# A minibinder against diadenosine tetraphosphate hydrolase

The starting design is an 80-residue minibinder that lays a long helix and an N-terminal loop against diadenosine tetraphosphate hydrolase from Moritella.

Target: MTQFLLHPQLVADTTLVGEFPLCQVLLTNDGNFPWLILVPKINGITEFHELTDEQQAQFLIESNAVSRLLKDGLYADKINIAALGNMVPQLHIHHVARFKEDACWPKPIWGQLPPISRTPEQAAQLITIISTTLKAGFISR

Starting design: GSLRLLFTLFGRRFVPTIYYDEETGDYKIKLERKKKDDDDDDLSDEELRRFYRRVLKRMEKIAKFLKEVERELRRRRRRR

This is the structural model for those sequences.
């Protein structure tokens, strides 16, 4: 009966926005992009296929809610979704809003730009927008 | 306070700002060109105008979305 533990590197690189029934929702501290991360609240999971069929279905519900925020709320041209994990093996799935006008279009964002810190005010504004908009059982903080 | 976070991504050639105007109670949009002629790469004048219009249209949509977020927050306060 262990509490879910978020990997220390994810704690360091993100701000917790809240949670869905399956996933925590993290906002990256890198202010170059609207960039959210979903982390299934299951200790010991490193790959997506390790989730049960029911958990995978629930993940899609939660991922779609995030994607609708990025696409319909922020009017992204594309959403890039990736599970990388070479440095942080705990399963975490990136959702990055992409714009044809963004700094890296059409390349993936990893390795392209030095991160830019968000001010606490900027982070709070984004968190408010995200928290107000997400549905599908989302709970703030 | 302005939403420069989202719009820094747009702002390599432009400096986009969405800000709340206390006098009108509304969000306003400001989009300024960041660089002069030599920084435009090789875009024609027509291509640059289309790029500018696309960015402005996106900022206008985001500003309307922010107004809806504000309306929802007010509704939540009024319900109790």
């Amino acid at each position: 009966m262990t509490q879910f533990l978020l990997h220390p590197q994810l704690v360091a690189d993100t701000t917790l926005v809240g949670e869905f029934p399956l996933c925590q929702v993290l906002l990256t501290n890198d202010g170059n992009f609207p960039w959210l991360i979903l982390v299934p609240k299951i200790n010991g999971i490193t790959e997506f296929h390790e989730l049960t069929d029911e958990q995978q279905a629930q993940f899609l519900i939660e991922s779609n809610a995030v994607s609708r925020l990025l696409k319909d709320g922020l009017y992204a041209d594309k959403i890039n979704i990736a599970a990388l994990g070479n440095m942080v093996p705990q399963l975490h799935i990136h959702h990055v809003a992409r714009f044809k006008e963004d700094a890296c279009w059409p390349k993936p964002i990893w390795g392209q730009l030095p991160p830019i810190s968000r001010t606490p005010e900027q982070a709070a504004q984004l968190i408010t927008i995200i928290s107000t908009t997400l549905k599908a059982g989302f709970i703030s903080r | 306070g302005s939403l420069r976070l989202l719009f820094t991504l747009f702002g390599r050639r432009f400096v986009p700002t969405i800000y709340y105007d206390e006098e009108t109670g509304d969000y306003k949009i400001k989009l300024e060109r960041k660089k002069k002629d030599d920084d435009d790469d090789d875009l024609s004048d027509e291509e640059l105008r289309r790029f500018y219009r696309r960015v402005l249209k996106r900022m206008e949509k985001i500003a309307k979305f922010l107004k809806e977020v504000e309306r929802e927050l007010r509704r939540r306060r009024r319900r109790r």

The binder's helix runs from the target's acidic Asp77 and Glu101, across hydrophobic Leu74 and Ile129, to Thr132, while its loop reaches the target's Phe99 and Ala103. Every structure and outcome here is computed, with no experimental confirmation.

Each mutant is built on the template, the best design so far. Mutated residues are the binder's, and the partners they contact are the target's.

## The acidic patch and its surroundings

Arg54His and Lys61Glu replace a salt bridge to Glu101 and a contact with Tyr75. In terms of binding, they presumably leave the design far inferior to the template. No reliable pose emerges. Both remove positive charge, probably unwelcome near an acidic patch.

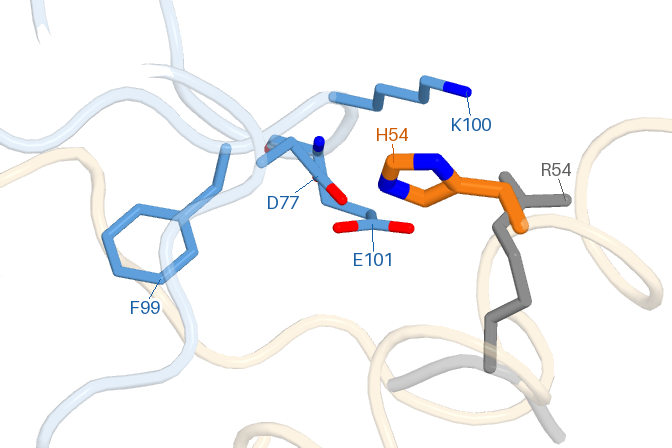
Arg54His overlaid near target Asp77 and Glu101, with the old side chain gray, the new orange and target residues blue. Dashes in these pictures mark polar contacts in a single prediction; the description keeps to bonds found in a majority of the models.

Leu9Ala, Ile62Val and Leu66Val shorten side chains that rest on Asn32, Phe33, Pro34, Phe99 and Asp102 (Leu9), Leu74 (Ile62) and Ile129 (Leu66). The predicted interaction is essentially unaffected, and the template stays. Ala9 loses steady contact, Val62 keeps Leu74, Val66 only grazes Ile129, and binder Leu5 gains Gln125. These positions apparently tolerate trimming.

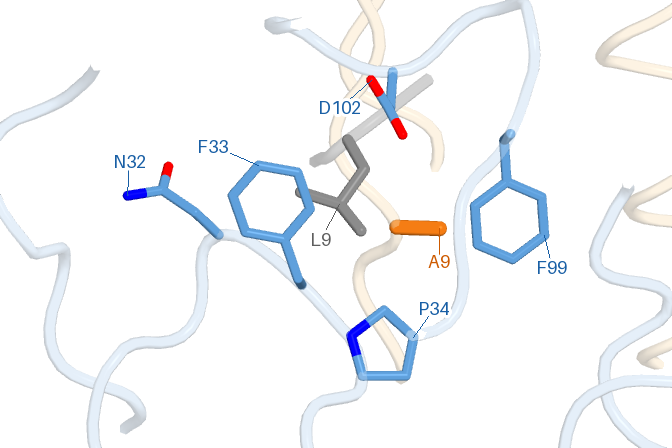
Leu9Ala beside target Asn32, Phe33, Pro34 and Phe99.

Leu5Asn alters a contact with Leu126. Arg58Lys replaces a residue that bridges Asp77 and Glu101, hydrogen-bonds to Tyr75's backbone and lies against Phe99. This is probably a much worse binder, and its placement is uncertain. Lysine keeps the charge but may not reach as many partners as arginine's broad guanidinium. Polar Asn5 could also contribute.

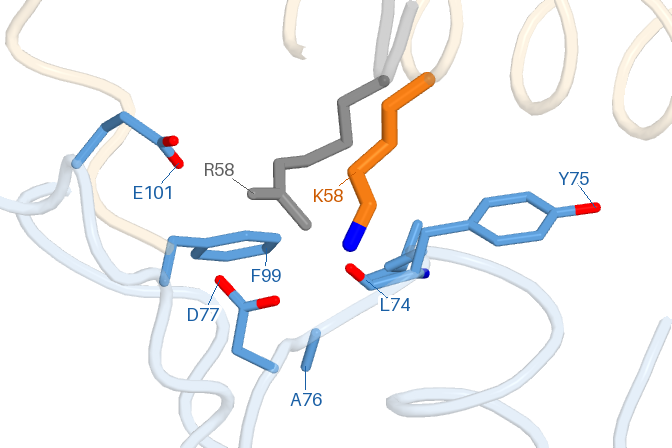
Arg58Lys overlaid near target Tyr75, Asp77 and Glu101.

Ser2His, Arg54His and Arg76Gln change a glancing contact with Gln125, the Glu101 salt bridge and a hydrogen bond to Thr132's backbone. They are predicted to weaken binding sharply, leaving no dependable pose. The recurrence of His54 suggests, without proving, that mostly neutral histidine cannot replace that arginine.

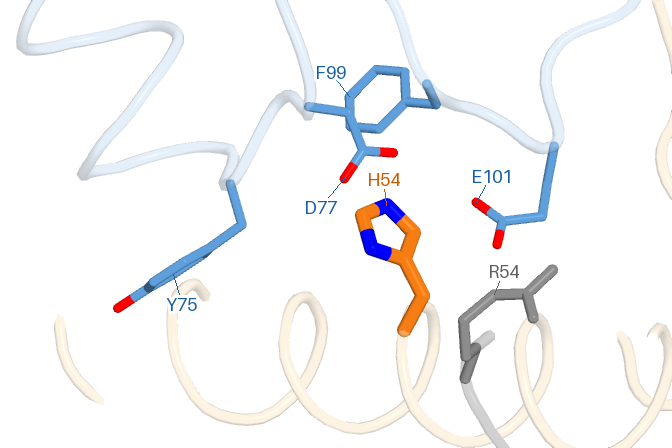
Arg54His overlaid near target Phe99 and Glu101.

Arg12Lys and Phe51Arg change residues lying against Ala103 and Glu101, respectively. They presumably make the binder far superior, and this mutant becomes the template. Lys12 keeps Ala103 and adds a backbone-to-backbone hydrogen bond with Glu101, while Arg51 has no steady partner. Binder Phe7 takes over Leu126 from Leu5, and Arg58 now packs against Tyr75. A better-seated loop or extra positive charge near the acidic patch could explain the gain.

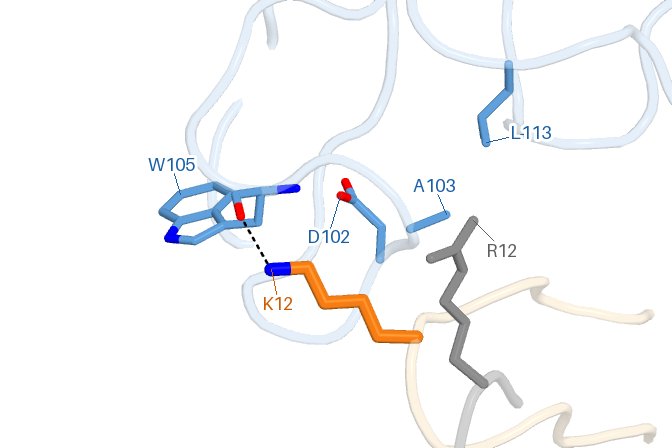
Arg12Lys beside target Asp102 and Ala103.

## The loop and the helix's hydrophobic face

Leu5Lys, Leu6Tyr and Leu73Tyr replace leucines that respectively brush Gln125, hydrogen-bond to it through the backbone, and cover Thr128 and Thr132. The modelled interaction suffers badly, with no credible pose. Charge at position 5 or bulk at 73 may be responsible, but the mutations cannot be separated.

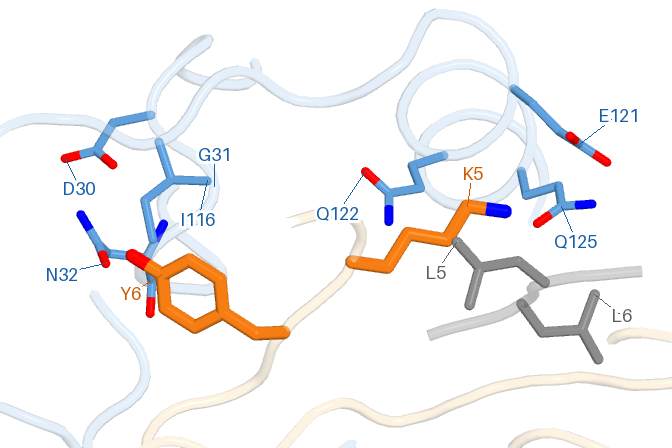
Leu6Tyr and Leu5Lys overlaid near target Glu121, Gln122 and Gln125.

Thr8Gly, Lys12Tyr and Asp38Pro alter a faint contact with Gln122, the residue holding Glu101 and Ala103, and a position without steady contact. The result is probably a much worse binder, with no settled pose. An aromatic ring may fit poorly at position 12, or proline may distort the binder.

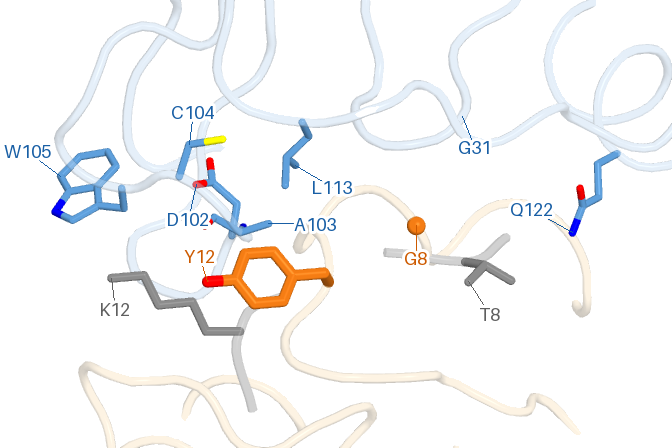
Lys12Tyr and Thr8Gly overlaid near target Ala103, Trp105 and Gln122.

Leu6Thr changes the residue whose backbone bonds to Gln125, and Phe65Tyr adds a hydroxyl to the ring nestled among Leu69, Gly73, Ile129 and Thr133. Binding is predicted to weaken greatly. Thr6 only skims Gln122, Tyr65 hydrogen-bonds to Thr133 but loses Leu69, and binder Arg58 loses its Tyr75 packing. The new polar bond may not repay the lost hydrophobic fit.

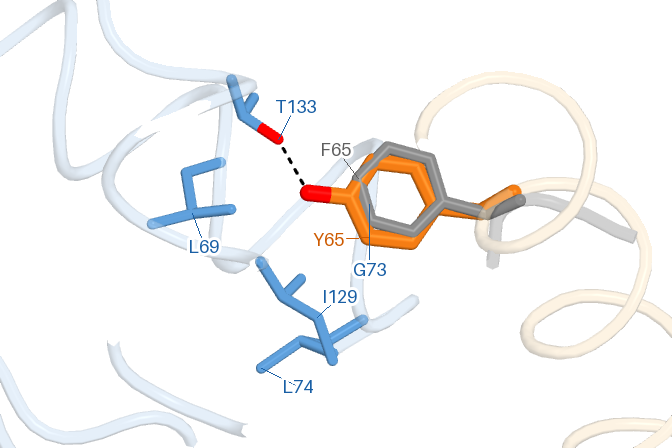
Phe65Tyr among target Leu69, Gly73, Ile129 and Thr133.

Leu6Ile and Phe65Leu revisit the same backbone bond and pocket. They presumably leave the binder far inferior to the template, and no trustworthy pose appears. Leucine may underfill the pocket. However, both Phe65 mutants also carry a β-branched residue at position 6, which could itself strain the loop.

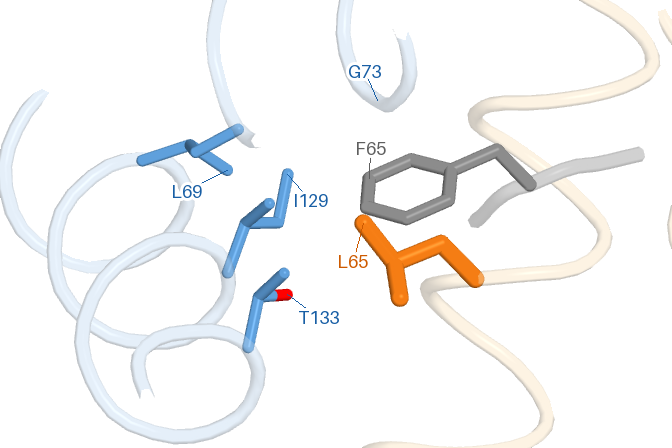
Phe65Leu among target Leu69, Ile129 and Thr133.

Lys12Leu, Arg58Trp and Leu73Ile change the loop's hold on Glu101 and Ala103, the bridge across Asp77 and Glu101, and the packing on Thr128 and Thr132. The computed interaction suffers severely, and the pose is unresolved. Tryptophan cannot form salt bridges, making position 58 a plausible culprit.

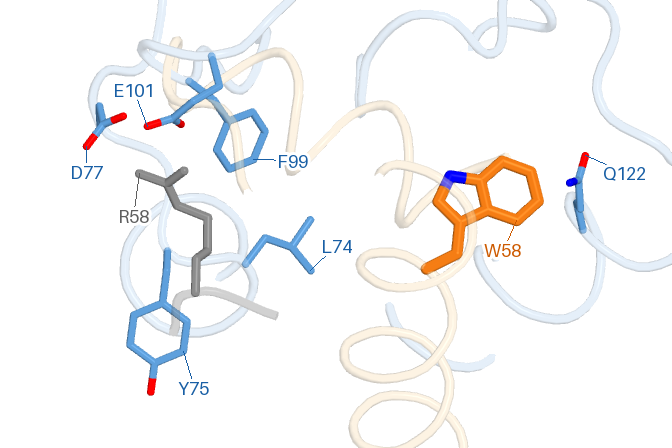
Arg58Trp overlaid near target Asp77, Phe99 and Glu101.

Phe7Tyr modifies a ring touching Pro34, Leu74 and Leu126, while Lys61Arg changes the contact with Tyr75. This is probably a far worse binder, with no convincing placement. The hydroxyl may be costly among nonpolar neighbors, or position 61 may need lysine's shape as well as its charge.

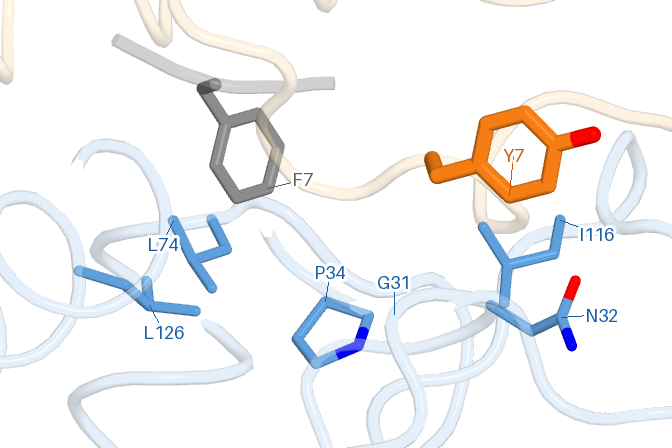
Phe7Tyr overlaid near target Pro34, Leu74 and Leu126.

## The loop between Glu101 and Gln122

Arg4Lys changes a residue grazing Glu121 and Gln125, and Phe10Asp removes a ring that in this template contacts Gly31, Asn32 and Ile116. They are predicted to weaken binding. The pose shifts: Lys4 brushes Gln122, and Asp10 bonds backbone-to-backbone with Glu101. Binder Leu3 and Leu6 gain contacts, but Phe7 loses Leu126, Leu9 loses Pro34 and Arg58 loses its Tyr75 packing. An acid beside Glu101 is probably a poor trade for the ring.

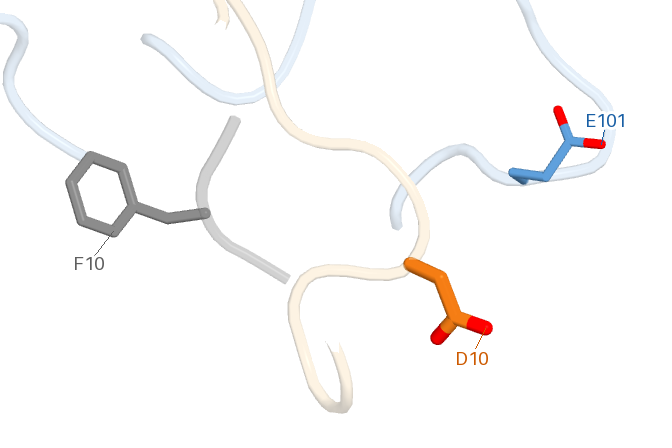
Phe10Asp near target Glu101, with the old binder overlaid on the new pose.

Leu5Ser, Gly11Arg and Arg54Lys alter light contacts with Gln125 (Leu5) and Glu101 through Ala103 (Gly11), plus Arg54's salt bridge to Glu101. The mutant is presumably a far inferior binder, and its pose is unreliable. Position 11 may lack room for a side chain, and lysine may not reproduce arginine's pairing.

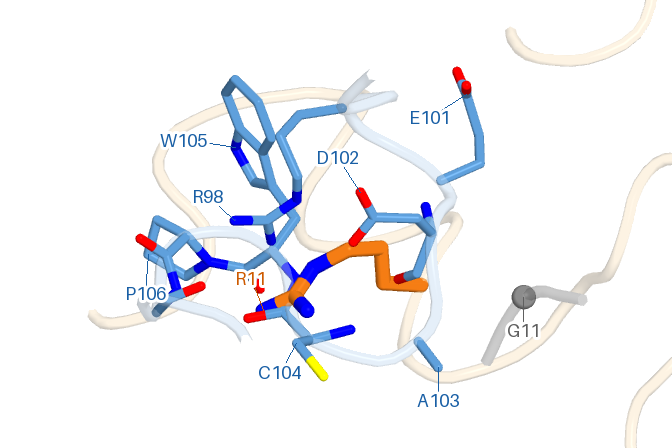
Gly11Arg overlaid near target Glu101, Asp102 and Ala103.

Leu6Tyr, Thr8Gly and Gly25Glu change the residue backbone-bonded to Gln125, one grazing Gln122, and a strand position without steady contact. The predicted interaction benefits, and this mutant becomes the template. Tyr6 hydrogen-bonds to Glu121 and packs against it and Gln122, Gly8 skims Gly31 and Asn32, and Glu25 has no steady partner.

Elsewhere in the binder, Arg4 gains packing on Gln125, Leu5 on Ile129, and Leu9 a backbone bond with Ala103. Phe7 gives up Leu74 and Leu126, and Leu9 gives up Pro34. Glycine's flexibility may let the loop reseat around tyrosine. Tyr6 and Gly8 each appeared in an unfavorable mutant earlier, so their value may depend on the accompanying mutations.

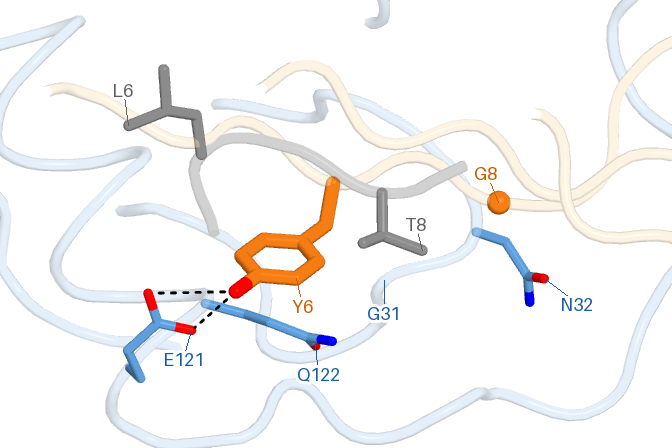
Leu6Tyr and Thr8Gly near target Asn32, Glu121 and Gln122, with the old binder overlaid on the new pose.

## Around Gln125 and Thr132

Arg4Ser, Lys61Pro and Arg76Leu replace residues contacting Gln125, Tyr75 and Thr132, respectively. This is probably a much worse binder, lacking a well-defined pose. Proline likely disrupts the binding helix, and leucine's side chain cannot hydrogen-bond to Thr132's backbone.

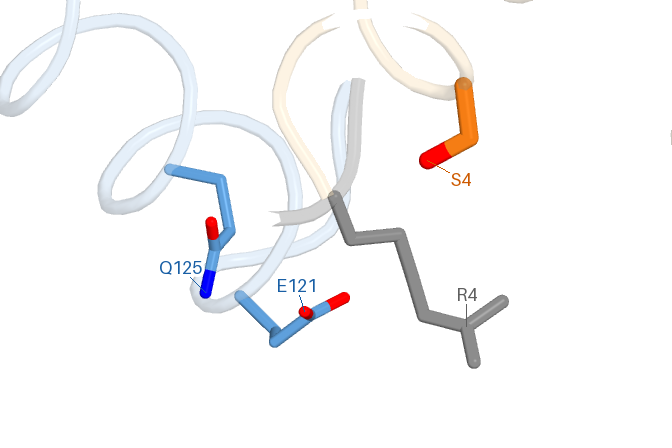
Arg4Ser overlaid near target Glu121 and Gln125.

Gly1Leu, Asp26Lys and Asp40Arg all change residues with no steady target contact. Binding is predicted to weaken markedly. The pose shifts and Leu1 reaches Thr128, while Lys26 and Arg40 remain unengaged. Binder Ser2, Tyr6 and Phe7 gain contacts, but Arg4 loses Gln125 and Leu5 loses Ile129. The new leucine may displace the loop, though the charge reversals could also matter.

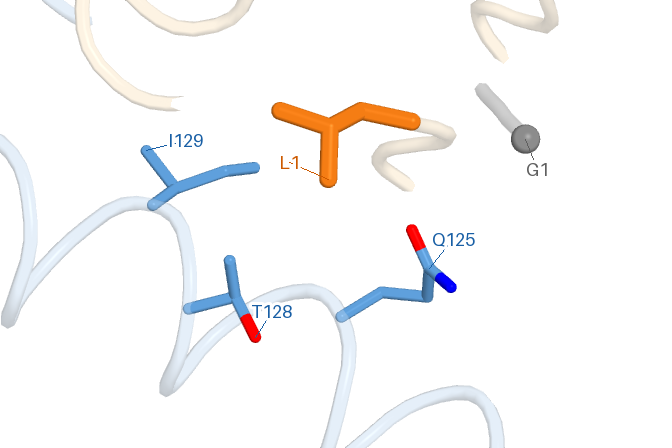
Gly1Leu near target Thr128 and Ile129, with the old binder overlaid on the new pose.

Arg4Ile changes a residue that packs against Gln125 and bonds to it through the backbone, while Arg77Glu changes one without steady contact. They presumably make the binder far inferior to the template. Ile4 keeps only the backbone bond, and Glu77 finds no partner. Binder Ser2 and Leu3 pick up Gln125, but Tyr6 loses its Glu121 packing, Leu9 its Ala103 bond and Phe65 its Leu74 contact. Arginine may help keep the loop in register.

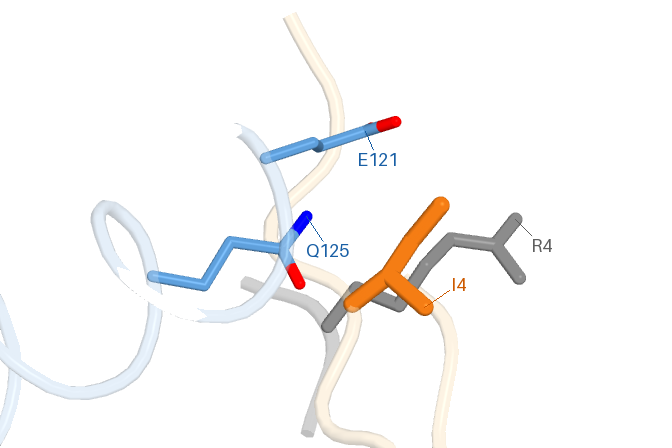
Arg4Ile beside target Glu121 and Gln125.

## What the target wants

The best design carries Leu6Tyr, Thr8Gly, Arg12Lys, Gly25Glu and Phe51Arg. It has a confidently modelled interface and is predicted to bind far better than the starting design.

Final design: GSLRLYFGLFGKRFVPTIYYDEETEDYKIKLERKKKDDDDDDLSDEELRRRYRRVLKRMEKIAKFLKEVERELRRRRRRR

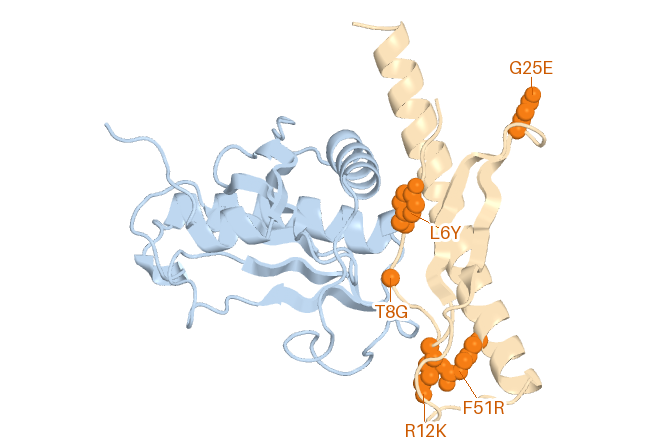
The final complex, with the target pale blue, the binder pale orange and side chains differing from the start as orange spheres.

All mutations came in groups, so preferences at single positions are inferences. On the binder's helix, the predictions favor arginines at 54 and 58 facing the target's acidic patch, Lys61 against Tyr75, and Phe65 in the pocket by target Leu69 and Ile129. Binder Leu73 and Arg76 hold the far end at Thr132, while positions 62 and 66 accept smaller hydrophobic side chains.

In the binder's loop, they favor Arg4 against Gln125, Leu5 against Ile129, Tyr6 against Glu121 alongside a flexible Gly8, and Phe10 against Phe99. The backbones of binder Leu9 and Gly11 pair with target Ala103 and Glu101, and lysine is the preferred residue at 12.

The predictions argue against removing positive charge near the target's acidic patch, putting proline in the helix, or assuming that lysine can replace an interface arginine or tyrosine a packed phenylalanine. They also disfavor new contacts that come at the cost of the loop's existing fit.